Nanobody design against glutathione S-transferase GstB

Target, GstB from Hyphomicrobiales: MRRLWGRLNSVNVQKAVWALDEAGLPYERVEAGGAHGVVDDPAYRRLNPNGLVPTLEEDGFVLWESNAILRHIARRAGPLALPADPQGAARIDQWLDWQATSFTPAMRDAFWQLYRAPATERDHAAVQASLARTEPLAAILDAHLKGRDFVVGTSVSIADIALACAAHRWLHLPVERVGRPEMTRWLAGLAGRPAAARALGEPIG

Starting nanobody, numbered sequentially along the chain: QVQLQESGGGLVQAGGSLRLSCAASGNIRSLYIVGWYRQAPGKEREFVAAIPKFEEPAYADSVKGRFTISRDNAKNTVYLQMNSLKPEDTAVYYCASIGVVYWGQGTQVTVSS

All structures here are predicted, and the binding outcomes are computed from their interfaces rather than measured.

Trial 1. F54L, in CDR2, is expected to leave affinity about the same. The binder's Phe54 rests against target Pro174, whereas the smaller leucine only grazes target Val175, suggesting that the ring contributes little. The starting design stays.

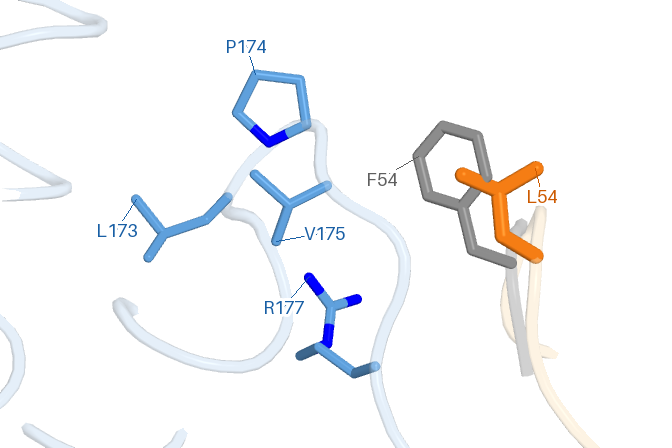
F54L beside target Pro174 and Val175, with the old side chain gray, the new one orange and target residues blue. In every panel, a dashed line is a polar contact in that particular model; a bond that most other predictions lack is treated as absent in the text.

Trial 2. P52Q/F54I/G99N/V101L, spanning CDR2 and CDR3, is expected to be a much weaker binder. In the starting design, binder Pro52, Phe54 and Val101 touch target Thr184, Pro174 and Ala197, respectively. The variant cannot be placed reliably, and no single replacement can be blamed. The set is dropped.

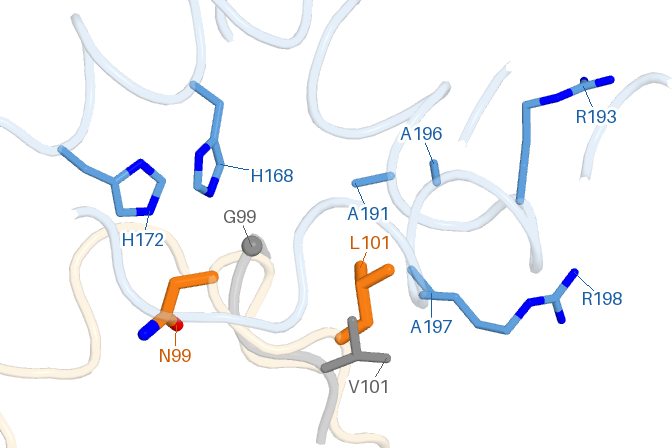
G99N/V101L, laid onto the earlier design's pose, near target His168, His172 and Ala197.

Trial 3. G99D, in CDR3, is expected to reduce affinity. The binder's Gly99 skims target His168, Leu200, Gly201 and Glu202, while the aspartate variant has no dependable placement. A negative charge near target Glu202 may be unfavorable. Glycine stays.

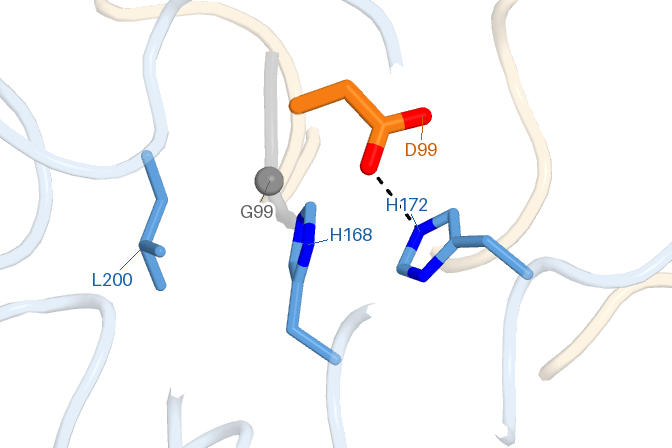
G99D near target His168, His172 and Leu200.

Trial 4. With I33T/F54Y, in CDR1 and CDR2, the nanobody is expected to be a far weaker binder. Its Ile33 normally lies against target Leu171 and His172, and its Phe54 against target Pro174; the variant's position is uncertain. Threonine would offer the leucine less nonpolar surface, though the tyrosine could also be responsible. Neither is kept.

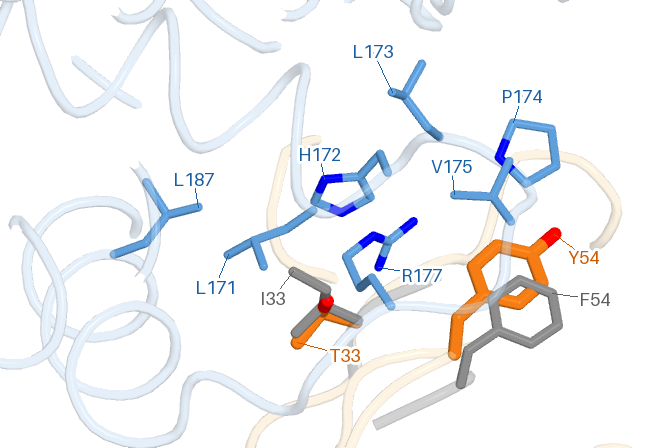
I33T/F54Y near target Leu171, His172 and Pro174.

Trial 5. G99T is expected to enhance affinity. Where glycine made only glancing contact, the binder's Thr99 sits against target His172 and hydrogen-bonds to it, and its backbone bonds to both His168 and His172. The backbone of binder Ile98 switches its bond from His172 to His168. A small, neutral polar side chain seems to suit these histidines. This becomes the best design so far.

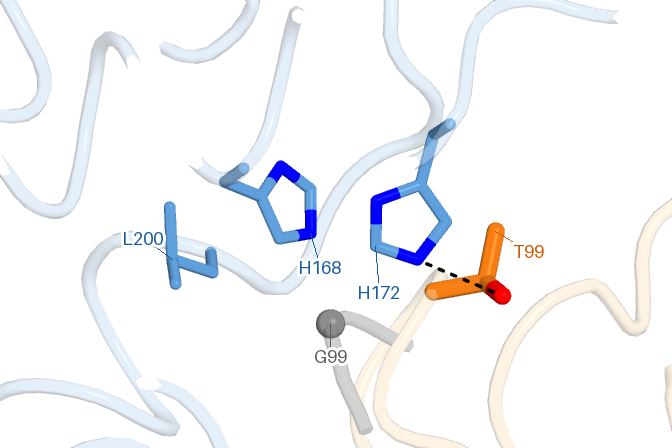
G99T near target His168, His172 and Leu200.

Trial 6. F54G/V101N is expected to reduce affinity. The binder's position 54 loses its faint touch on target Val175, while Asn101 meets target Ala197 as valine did. The backbones of binder Ile98 and Thr99 lose their hydrogen bonds to target His168, which may outweigh a new contact between binder Tyr32 and target Leu171. The pair is dropped.

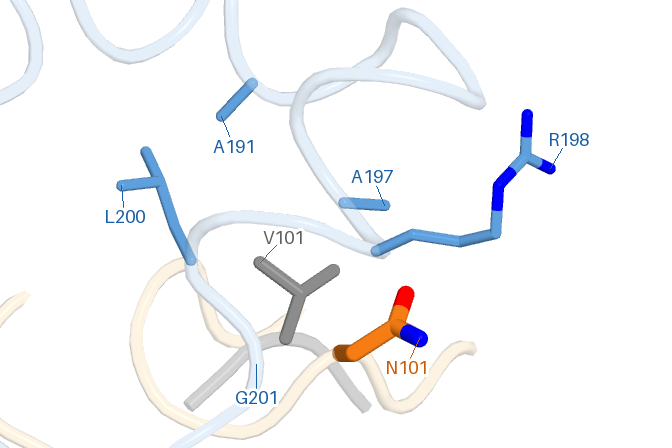
V101N near target Ala197, Leu200 and Gly201.

Trial 7. For Y32N/T99G/V100T/V101F, in CDR1 and CDR3, affinity is expected to be essentially unchanged. The binder's Asn32 keeps target His172 but loses Pro174, Gly99 gives up threonine's hydrogen bonds, and Thr100 only brushes the target's Gly201 loop. The larger Phe101 covers target Ala191 and Gly192 as well as Ala197, perhaps offsetting those losses. The trial 5 design stays.

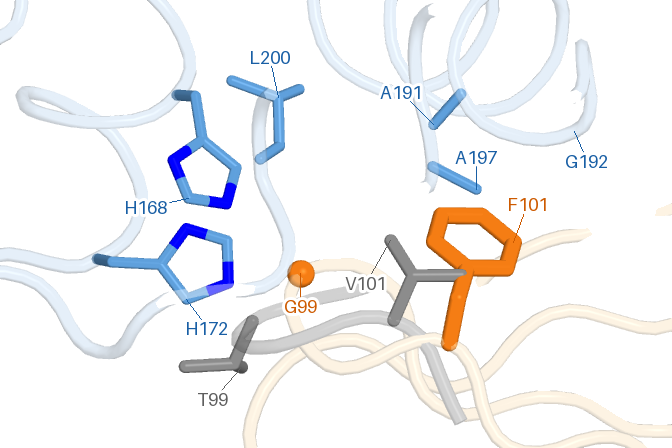
T99G/V101F near target His172, Ala191, Gly192 and Ala197.

Trial 8. E55D/A58V/T99G/V101N is expected to be a much stronger binder. In CDR2, the shorter Asp55 trades a salt bridge with target Arg177 for a hydrogen bond to the backbone of target Arg180. Binder Val58 meets target Pro181, Thr184 and Arg185 as alanine did, possibly more snugly. Binder Gly99 retains a backbone bond to target His168, and Asn101 shifts from target Ala197 to Gly201. The binder's Ile33 also gains target Thr184. Credit cannot be divided, and all four replacements enter the best design so far.

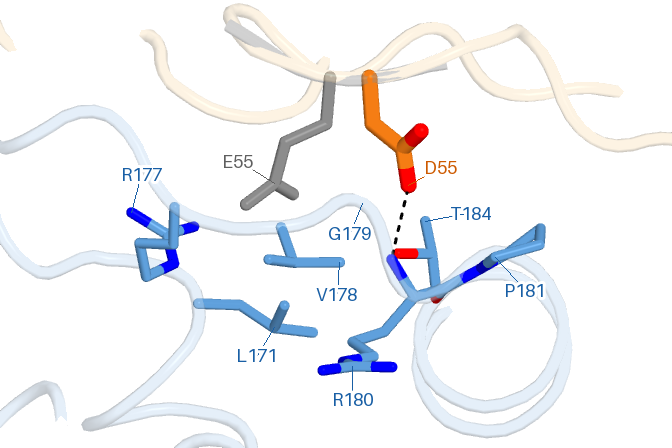
E55D near target Arg177, Gly179 and Arg180.

Trial 9. Y32F/F54S/D55S/V100G, across all three CDRs, is expected to enhance affinity. The binder's Phe32, lacking tyrosine's hydroxyl, adds target Leu173 to His172 and Pro174, and its Ile98 reaches target Leu187. Meanwhile, binder Ser54 loses target Val175 and Glu176, Ser55 loses the bond to target Arg180, and Gly100 remains marginal. Those CDR2 contacts appear dispensable, and the added nonpolar contacts may explain the gain. All four are carried forward.

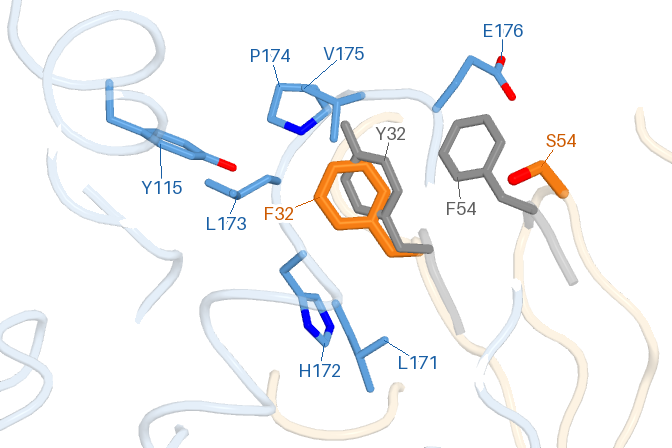
Y32F/F54S near target His172, Leu173, Pro174 and Val175.

Trial 10. S55N/I98R/G99M/G100L is expected to reduce affinity sharply. Beforehand, binder Ile98 nestles against target Leu187 and Ala188, and the backbones of Ile98 and Gly99 bond to target His172 and His168. The variant has no trustworthy pose. A charged arginine on that nonpolar patch is a plausible cause, as is crowding in CDR3. None is kept.

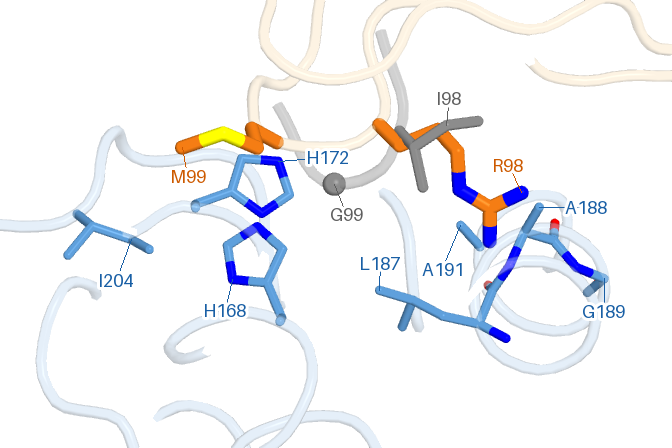
I98R/G99M, laid onto the earlier design's pose, near target His168, His172, Leu187 and Ala188.

Trial 11. I33H alone is expected to make a far weaker binder. The binder's Ile33 contacts target Leu171 and His172, but with histidine no reliable arrangement emerges. Together with trial 4, this suggests that the site prefers a branched hydrocarbon to a polar side chain. Isoleucine stays.

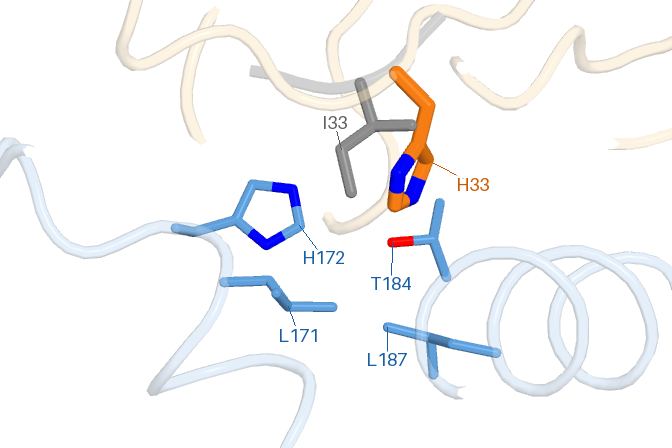
I33H near target Leu171, His172 and Thr184.

Trial 12. S55N/G99M is expected to reduce affinity greatly. Binder Asn55 settles against target Gly179, and Met99 leans on target His168 without glycine's backbone bond. Binder Ile98 loses both its bond to target His172 and its contact with Leu187, and Phe32 loses target Leu173. The long methionine may displace CDR3, though it is not tested alone. Both replacements are dropped.

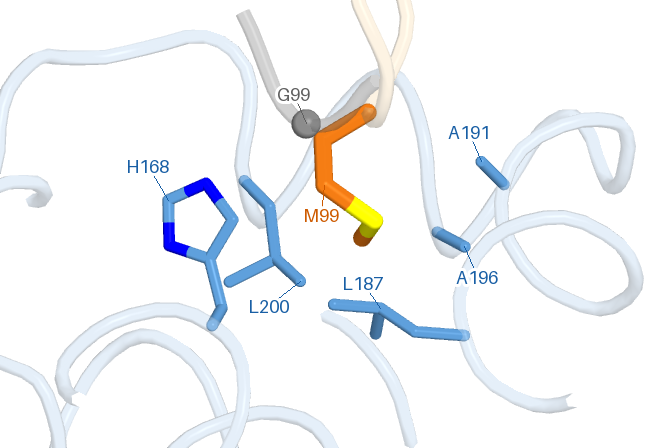
G99M near target His168, Ala191 and Leu200.

Trial 13. The S54Y variant is expected to be a weaker binder. Its Tyr54 reaches target Val175 and Glu176, where serine had no lasting contact. However, binder Phe32, Phe47 and Ile98 lose target Leu173, Gly189 and Leu187, respectively. Contact at this edge may come at the expense of the central fit. Serine stays.

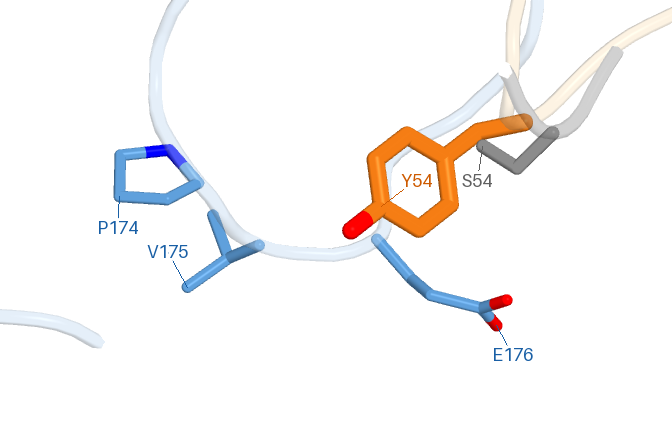
S54Y near target Pro174, Val175 and Glu176.

Trial 14. F32I/G99N is expected to enhance affinity. The binder's Ile32 keeps target His172 but gives up Leu173 and Pro174. In place of glycine's backbone bond to target His168, binder Asn99 lies against target His172 and Pro203 and hydrogen-bonds to the backbone of Ile204. Binder Ile98 loses its bond to His172 and gains target Ala191. The amide seems well sized to reach the target's terminal loop. This is now the best design so far.

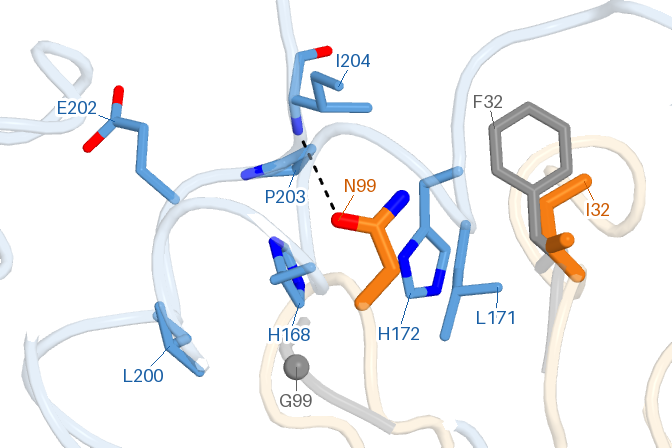
F32I/G99N near target His172, Pro203 and Ile204.

Trial 15. With I32P/S55I/G100Y/N101L, the nanobody is expected to be a much weaker binder. Before the change, its Ile32 touches target His172, its Asn101 touches target Ala197, and its Ser55 and Gly100 hardly engage. The variant cannot be positioned with confidence. Proline could distort CDR1, or tyrosine could crowd the target's Gly201 loop, but the cause is unresolved. The set is dropped.

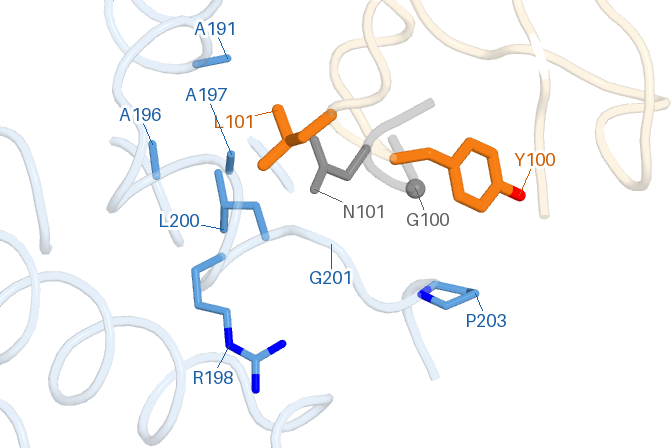
G100Y/N101L near target Ala197, Gly201 and Pro203.

Trial 16. The reversal N99G is expected to reduce affinity. The backbones of binder Gly99 and Ile98 regain their bonds to target His168 and His172. In exchange, asparagine's contacts with target His172, Pro203 and Ile204 disappear, as does the contact between binder Ile98 and target Ala191. This single replacement isolates a predicted benefit of Asn99, which stays.

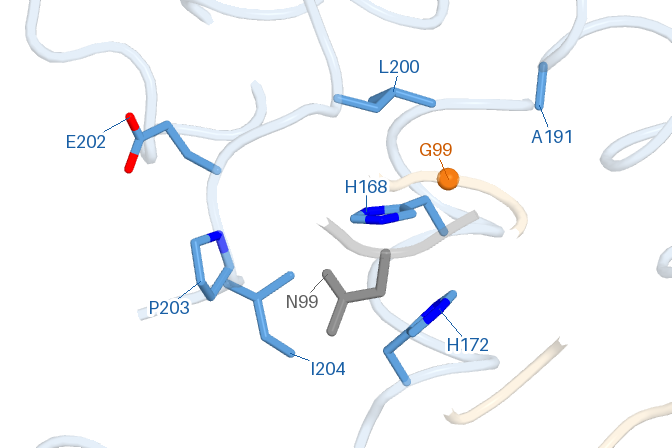
N99G near target His168, His172, Pro203 and Ile204.

Trial 17. N99D/G100F is expected to reduce affinity substantially. Binder Asp99 hydrogen-bonds to target His172 but loses Pro203 and Ile204, while Phe100 takes up contact with Pro203. Aspartate lacks the amide's hydrogen-bond donor and brings negative charge near target Glu202, echoing trial 3, although the bulky phenylalanine may share the blame. Neither is kept.

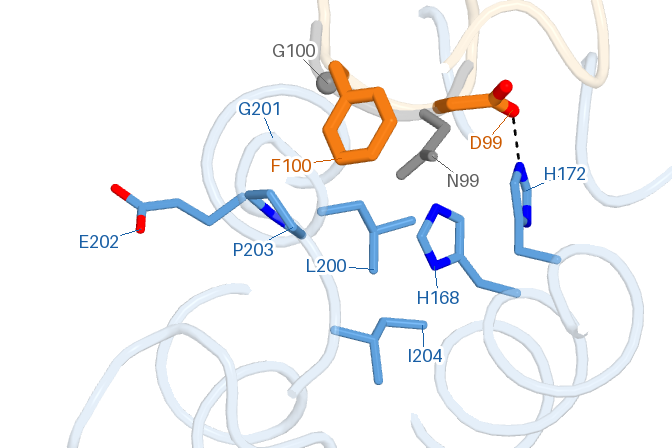
N99D/G100F near target His172, Glu202, Pro203 and Ile204.

The best design overall comes from trial 14 and carries Y32I/F54S/E55S/A58V/G99N/V100G/V101N relative to the start. Its interface is confidently predicted, and it is expected to be a much stronger binder than the starting nanobody.

Final sequence: QVQLQESGGGLVQAGGSLRLSCAASGNIRSLIIVGWYRQAPGKEREFVAAIPKSSEPVYADSVKGRFTISRDNAKNTVYLQMNSLKPEDTAVYYCASINGNYWGQGTQVTVSS

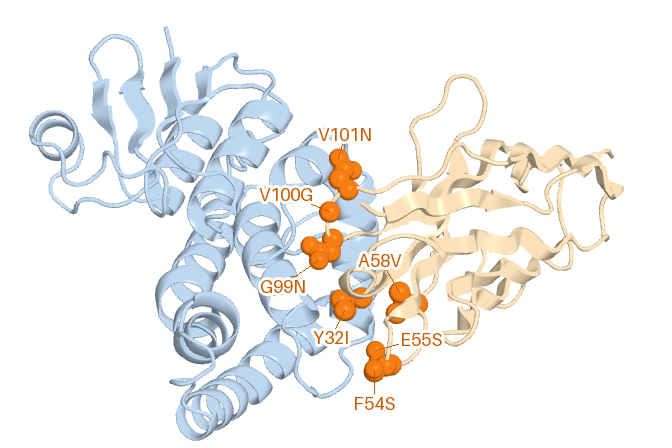
The final complex, with the target pale blue, the binder pale orange and side chains that differ from the start as orange spheres.

The predictions favor compact nonpolar side chains against this target's helices. Binder Ile33 meets target Leu171, His172 and Thr184; Val58 meets Pro181, Thr184 and Arg185; and Ile98 meets Ala188 and Ala191. The binder's framework aromatics Tyr37, Phe47 and Trp103, never varied, cover target Ala188, Gly189 and Gly192, with Tyr37 bonding to the backbone of Ala188. At binder position 99, a modest neutral polar side chain is favored: threonine to bond with target His172, or asparagine to reach the backbone of Ile204.

Binder positions 32 and 101, facing target His172 and Ala197, accept several side chains, and small residues suffice at 54, 55 and 100. The predictions argue against histidine at 33, tyrosine at 54 and aspartate at 99. Less certainly, since they appear only in combinations, they also disfavor threonine at 33, arginine at 98, methionine at 99, leucine at 101 and bulky residues at 100.